Target, a DNA-binding helix-turn-helix protein from Lactobacillales: MNLADRIKDLANKHGITIAELERKTGISNGQISKWNVRSPKTENLEKVANYFHVSLDYLIGNTSSNKTADLDDDDVIFTYQGKPLSDEDKALIKRLMNGKD

Starting design, an 80-residue minibinder: SNYNIVEIKDKNGNILETEQVDEGMTFTEILRVVEEKARPYAHRKSKIITIYDPDGKPIAILNLEKVDGKVKVRSIDPPQ

Structure prediction before any mutation:
Amino acid sequence: MNLADRIKDLANKHGITIAELERKTGISNGQISKWNVRSPKTENLEKVANYFHVSLDYLIGNTSSNKTADLDDDDVIFTYQGKPLSDEDKALIKRLMNGKD
Amino acid sequence: SNYNIVEIKDKNGNILETEQVDEGMTFTEILRVVEEKARPYAHRKSKIITIYDPDGKPIAILNLEKVDGKVKVRSIDPPQ
């Protein structure tokens, strides 16, 4: 999921438009929609992250910090083609890594 | 005859195994094939498993790592 798309999801969940978000954070009108193709300044990313009370890493979808998780972490849902992994899927992944169990 | 390609790779991206699987196979069925083919490499703490569609486009990338006896997953769906 790209940066601008992720911000649109957050704005939708908070019941505001991107234009409202730009006004509330002091970001120029129309800037956020360009962030899928243009890297924003860190200052502007921080304003959006602070508005939604999320980390910069969460906001930018940093795969090093967000994608690497314990397979058994109950707070993380792993999906394949939009479907959650089954208990059998997880057991098979563990078995291919461990050689047993 | 449409099929996906499954590659088992080491941490550096070198191909250890390549398998053809029917495009209609479920993820669980693919994982059963991978579990069997990965047995010689169970000692490796890191593996990359990539599934490609018939056009060669990656449809899943499993970056797997064993740390302190726990299996960690980087990604299952490819970016985007």
């Amino acid at each position: 999921m790209n940066l601008a798309d992720r911000i649109k999801d957050l704005a939708n969940k908070h019941g505001i438009t991107i234009a409202e978000l730009e006004r509330k954070t002091g970001i120029s009108n129309g800037q956020i929609s360009k962030w899928n193709v243009r890297s924003p300044k860190t200052e502007n990313l921080e304003k959006v992250a602070n508005y939604f009370h999320v980390s910069l890493d969460y906001l930018i979808g940093n795969t090093s910090s967000n994608k690497t998780a314990d397979l058994d972490d109950d707070d993380v849902i792993f999906t394949y083609q939009g479907k959650p992994l089954s208990d059998e899927d997880k057991a098979l992944i563990k078995r291919l890594m461990n050689g047993k169990d | 005859s449409n099929y996906n390609i499954v590659e088992i790779k080491d941490k550096n991206g070198n191909i250890l195994e390549t398998e053809q699987v029917d495009e209609g196979m479920t993820f669980t069925e693919i994982l059963r094939v991978v579990e069997e083919k990965a047995r010689p490499y169970a000692h490796r703490k890191s593996k990359i498993i990539t599934i490609y569609d018939p056009d060669g486009k990656p449809i899943a990338i499993l970056n797997l790592e064993k740390v302190d006896g726990k299996v960690k997953v980087r990604s299952i769906d490819p970016p985007q």

The site combined a target helix, whose L92, I93, L96 and M97 offered a hydrophobic face, with neighboring loops. Helix 1 of the binder lay against that helix, while strand 5 paired with the backbone of target A69 and L71 and reached target F78 and Y80. All complexes were modelled, and every binding outcome is a prediction drawn from them rather than a measurement. Each round began from the best design so far, called the parent.

## Round 1: L64I

Binder L64, on strand 4, rested against target I93 and M97. With L64I, the design scored level with the parent. Isoleucine kept both contacts, suggesting that either branching pattern fitted.

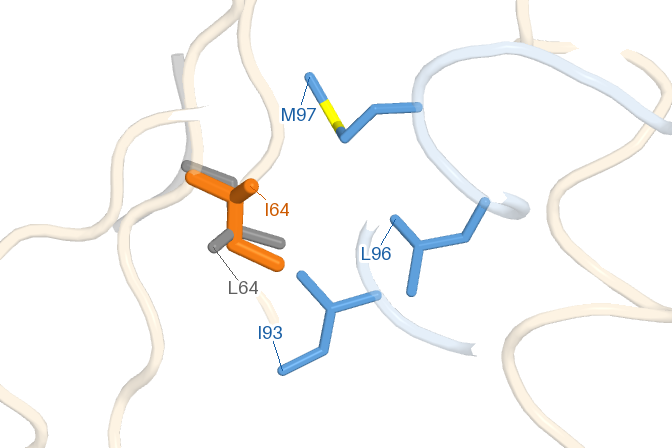
L64I beside target I93, L96 and M97, with the old side chain gray, the new one orange and target residues blue. These views use one predicted model apiece and draw its polar contacts as dashes; the text counts only contacts that most of the models share.

## Round 2: R74I

R74I replaced a strand 5 arginine that grazed target K67 and T68. The modelled interface held steady. Isoleucine settled against target T68, but hydrogen bonds to target N98 and T79 disappeared elsewhere, perhaps offsetting that contact.

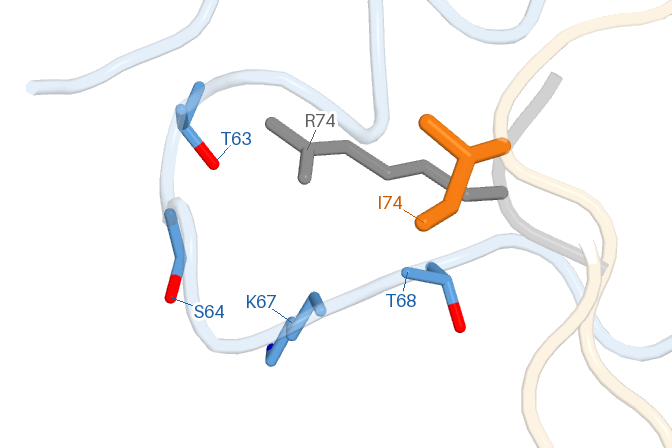
R74I with target T63, S64, K67 and T68.

## Round 3: L31N/E65D

On helix 1, L31 contacted target D89, L92 and I93, while E65 on strand 4 only brushed target M97. L31N/E65D scored below the parent. Asparagine hydrogen-bonded to target D89 and still met L92 but lost I93, and binder D65 remained peripheral. Reduced hydrophobic packing is the likelier cause, although neither replacement was tested alone.

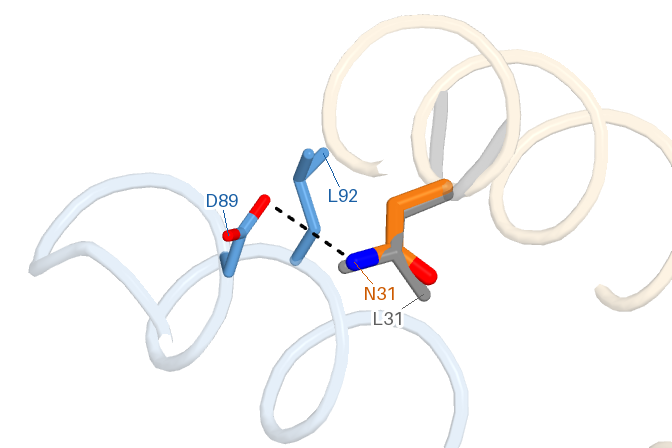
L31N near target D89 and L92, with the old binder laid onto the new pose.

## Round 4: L31K/I76L

L31K/I76L changed the same helix 1 leucine along with strand 5 residue I76, which lay against target F78, T79, Y80 and L85. The variant scored far below the parent and could not be placed reliably on the target. Burying a lysine among hydrophobic residues may have been costly, but I76L could also have contributed.

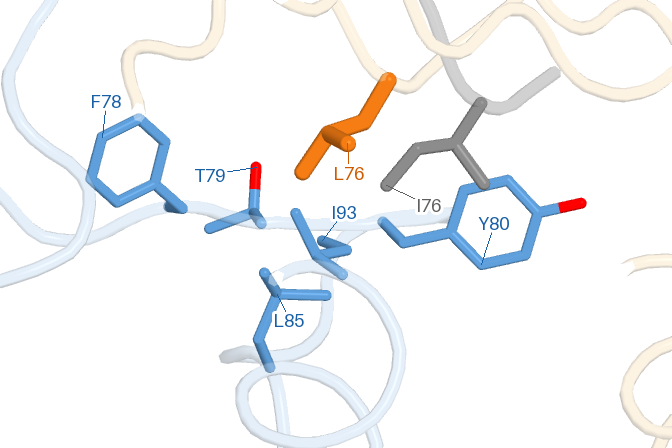
I76L among target F78, T79, Y80, L85 and I93.

## Round 5: F27Y/I49K

F27 on helix 1 packed against target Y80 and L85, and I49 on strand 3 lightly touched target L96. F27Y/I49K scored far below the parent. No trustworthy pose emerged, so contacts cannot say whether the added hydroxyl or the charge near a hydrophobic surface was responsible.

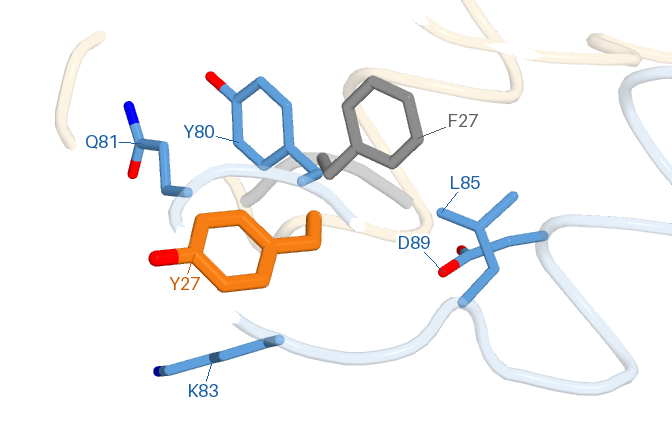
F27Y near target Y80, L85 and D89, with the variant laid onto the parent's pose.

## Round 6: A42L/V73M

Binder loop residue A42 skimmed target M97, N98 and G99. V73, on strand 5, paired with the backbone of target A69 and contacted target L71 and F78. With A42L/V73M the modelled interface improved, and this design became the parent.

Leucine packed against target G99, and methionine preserved the valine's contacts. Elsewhere, binder V34 reached target L96, although hydrogen bonds to target N98 and Q81 were lost. Larger nonpolar side chains may have filled spare room, but the credit cannot be divided between them.

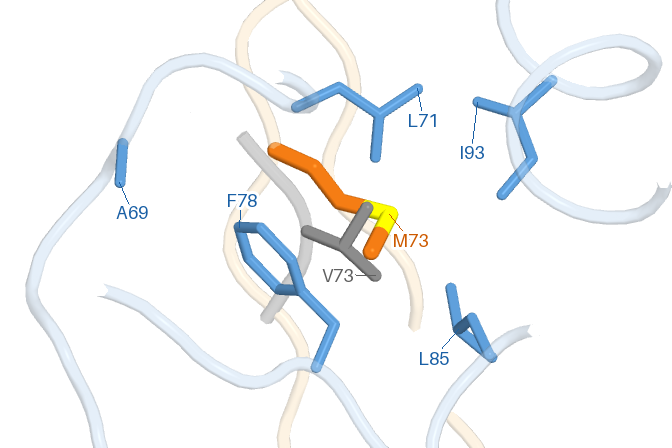
V73M with target A69, L71, F78, L85 and I93.

## Round 7: F27L/D77E

In the new parent, F27 touched target Y80, L85 and D89, while loop residue D77 hardly reached target S55. F27L/D77E made no appreciable difference. Leucine retained only target Y80, and glutamate grazed target T79, so an aromatic ring at binder position 27 appeared dispensable.

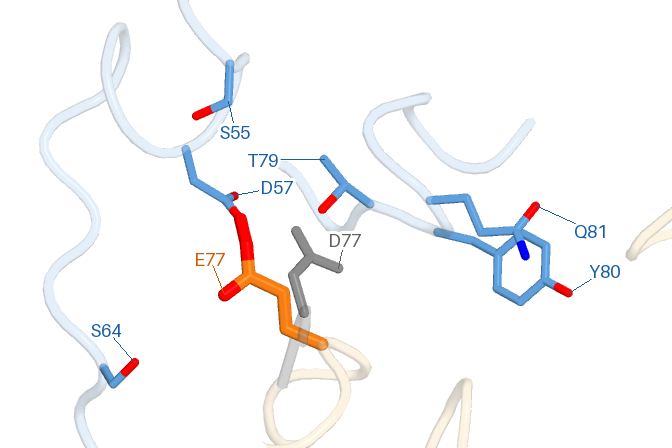
D77E with target S55, T79, Y80 and Q81.

## Round 8: R74K/D77L

R74K/D77L replaced the arginine now lying along target S65, N66 and K67, together with the loosely engaged aspartate. The pair scored about even with the parent. Both new side chains made only glancing contacts, implying that the arginine's packing contributed little.

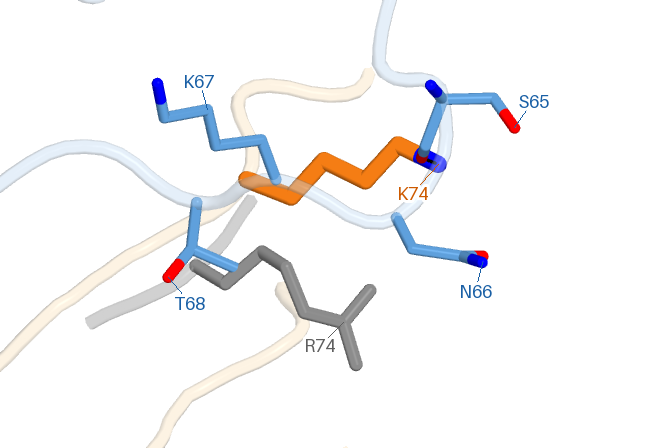
R74K beside target S65, N66, K67 and T68.

## Round 9: R39Y

R39, on helix 1, held its positive charge close to target K100. R39Y left the modelled interface much as it was. Tyrosine removed the like-charge pairing but found no lasting partner, and any repulsion had probably been weak.

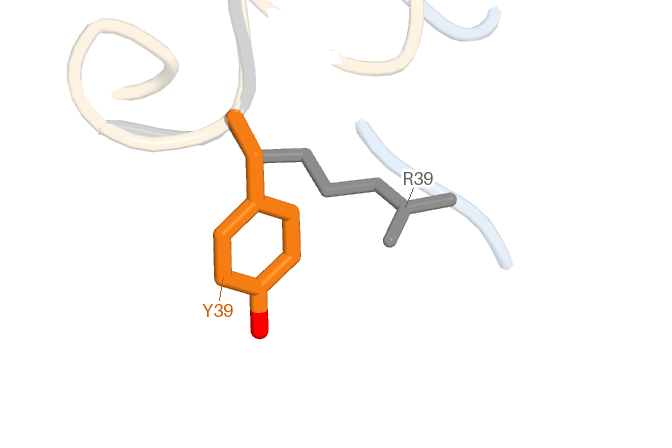
R39Y with the old binder laid onto the new pose and no target residue close enough to draw.

## Round 10: E35Q

E35Q neutralized a helix 1 glutamate lying against target L92, R95 and L96. The design scored on a par with the parent. Glutamine kept target R95 and L96, suggesting that the negative charge was not essential.

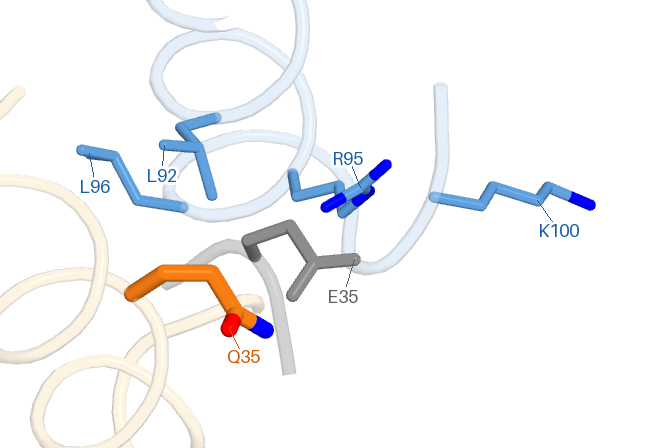
E35Q with target L92, R95, L96 and K100.

## Round 11: L64Y/R74N

Binder L64 sat against target I93 and M97, and binder R74 followed the target loop from S65 to K67. Under L64Y/R74N the modelled interface deteriorated sharply. Tyrosine met target L96 in place of I93, asparagine only skimmed the loop, and binder K47 lost target M97. Since position 74 had tolerated other replacements, the bulky ring is the stronger suspect, though it was not isolated.

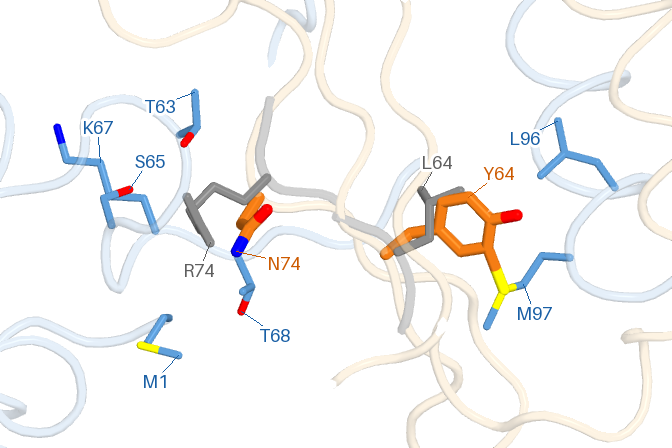
L64Y/R74N near target S65, K67, T68, L96 and M97, with the old binder laid onto the new pose.

## Round 12: D77N

D77N put an amide in place of the loop carboxylate that faintly touched target S55. It scored above the parent and was carried forward. Asparagine hydrogen-bonded to both the backbone and side chain of target T79, and binder I51 gained contact with target Y80. Unlike aspartate, glutamate or leucine, its side chain can donate hydrogen bonds, which plausibly explains the gain.

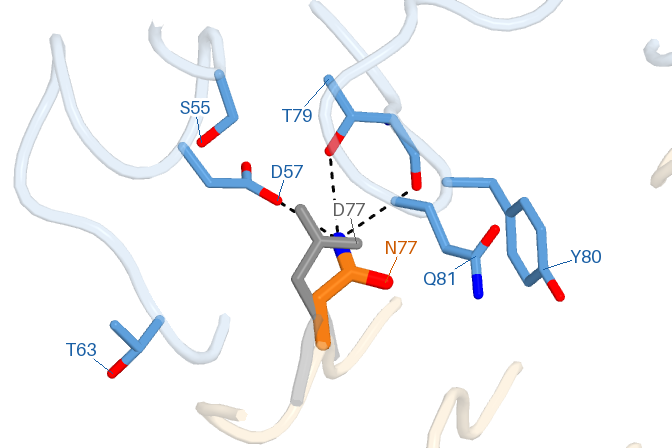
D77N with target S55, D57, T79, Y80 and Q81.

## Round 13: F27Y/E65Q

F27Y/E65Q altered the ring resting on target Y80, L85 and D89 and the glutamate at the edge of target M97. The modelled interface neither improved nor deteriorated. Both new residues kept the old contacts. Tyrosine's acceptance here points toward I49K as the trouble in round 5, although the parents differed.

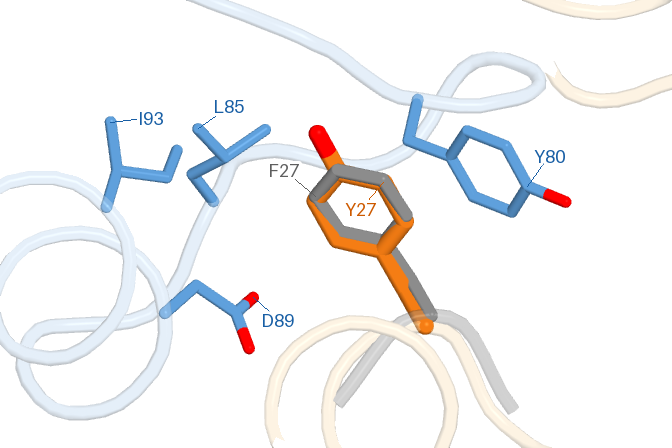
F27Y beside target Y80, L85, D89 and I93.

## Round 14: E35D

E35D shortened the acidic side chain spanning target L92, R95 and L96. It scored level with the parent. Aspartate formed a salt bridge with target R95 but no longer reached L96, possibly an even trade.

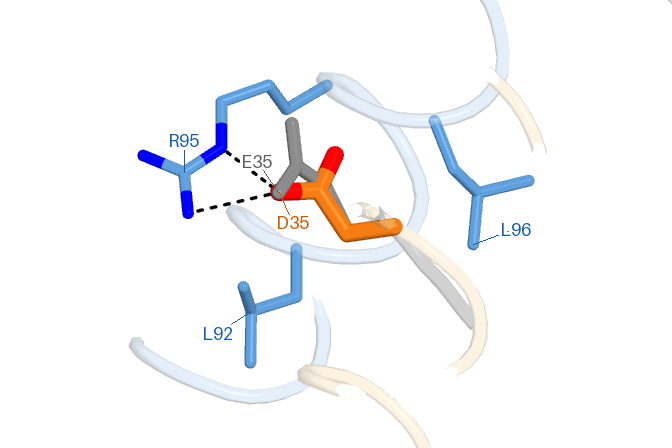
E35D with target L92, R95 and L96.

## Round 15: E65K

E65K reversed the charge of the strand 4 residue brushing target M97. The modelled interface was essentially unchanged. Lysine stayed just as marginal, as expected of a position largely outside the site.

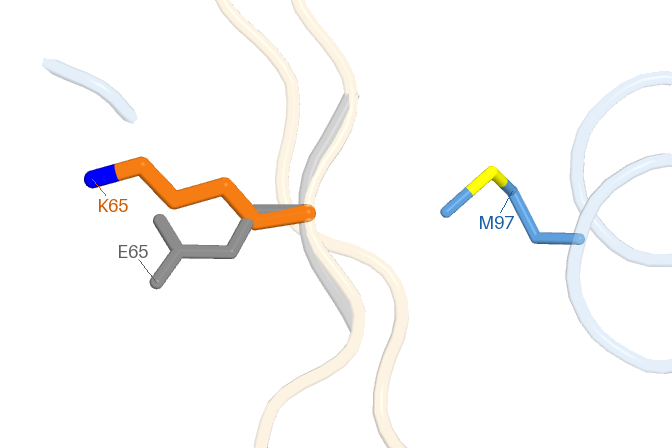
E65K near target M97, with the old binder laid onto the new pose.

## Round 16: K72L/M73W

On strand 5, K72 contacted target T68 and A69, while M73 paired with target A69 and nestled against L71, F78 and I93. K72L/M73W scored below the parent. Leucine touched target T68 and D70. Tryptophan kept the backbone pairing and target F78 but exchanged L71 and I93 for L85, and binder N77 lost a hydrogen bond to target T79. The indole may have been too large for the space methionine occupied.

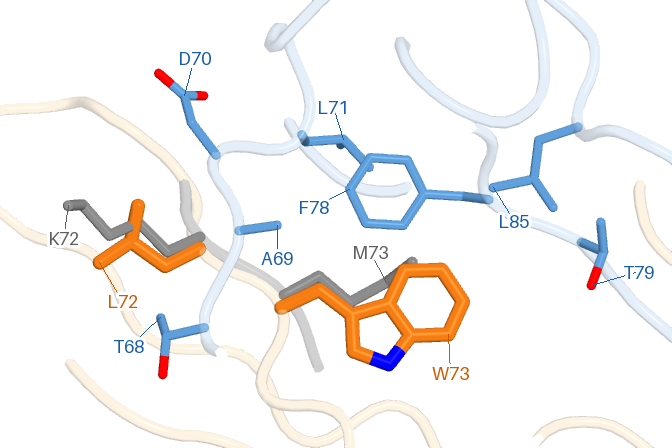
K72L/M73W near target T68, A69, D70, L71, F78 and L85, with the old binder laid onto the new pose.

## Round 17: K72L/S75I

K72L/S75I again replaced the lysine beside target T68 and A69, this time with strand 5 residue S75, whose backbone bonded to that of target S65. The modelled interface improved, and both replacements were kept.

Leucine covered target T68, A69 and D70, while isoleucine gave up the backbone bond and packed against target F78 and Y80. Binder N77 traded its bond to the target T79 side chain for one to the Q81 backbone. Covering the aromatic pair probably helped, though S75I was not tested alone. The result also implicates M73W in the previous round.

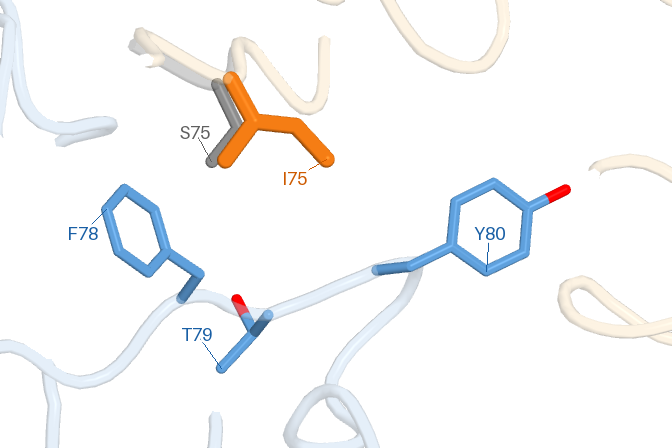
S75I beside target F78, T79 and Y80.

## Round 18: L31P/L62W

Binder L31 still lay against target D89, L92 and I93, and L62 on strand 4 just reached target I93. L31P/L62W scored far below the parent. Proline contacted target L92 and L96 but lost D89 and I93, while tryptophan only grazed target Y80 and I93. Proline may have distorted helix 1, although crowding by tryptophan cannot be excluded.

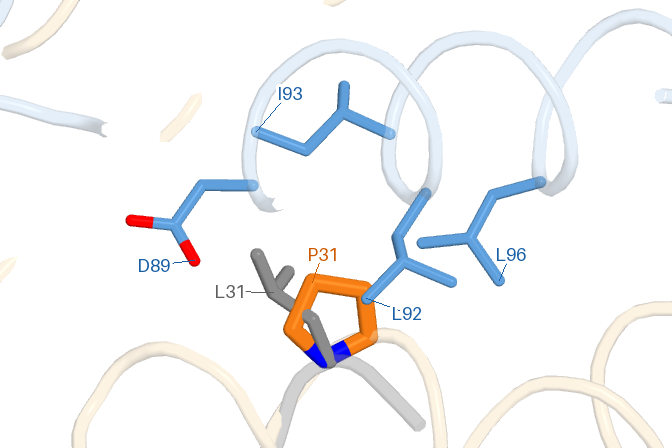
L31P with target D89, L92, I93 and L96.

## What the predictions favor

The best design, A42L/K72L/V73M/S75I/D77N, scored far above the start and had a confidently modelled interface.

Its sequence: SNYNIVEIKDKNGNILETEQVDEGMTFTEILRVVEEKARPYLHRKSKIITIYDPDGKPIAILNLEKVDGKVLMRIINPPQ

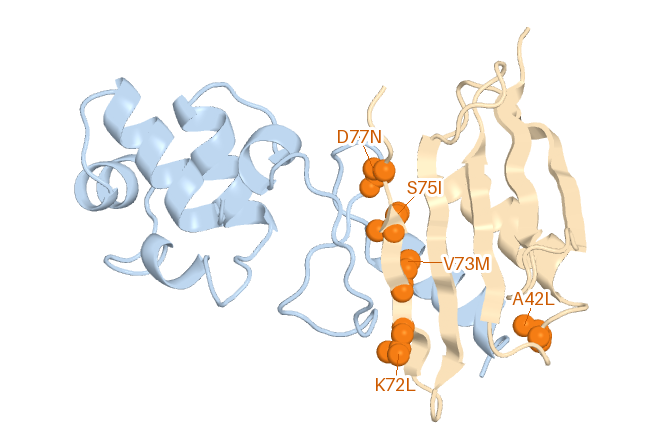
The final complex, with the target pale blue, the binder pale orange and side chains that differ from the start as orange spheres.

Against the target helix, the predictions favor aliphatic side chains: leucine at binder position 31 and leucine or isoleucine at 64, with L42 and I49 beside target L96. Binder T28 and R32, never varied, add polar contacts to target D89 and E88.

Along the target loops, they favor backbone pairing through binder positions 71 and 73, leucine at 72, flexible methionine at 73, and isoleucine at 75 over target F78 and Y80. Asparagine at binder position 77, the only gain traced to a single replacement, supplies hydrogen bonds next to that patch.

Binder positions 27, 35, 39, 65 and 74 allowed some variety. The choices to avoid, all inferred from paired replacements, are a polar residue or proline at 31, lysine at 49, and bulky aromatic rings at 64 or 73.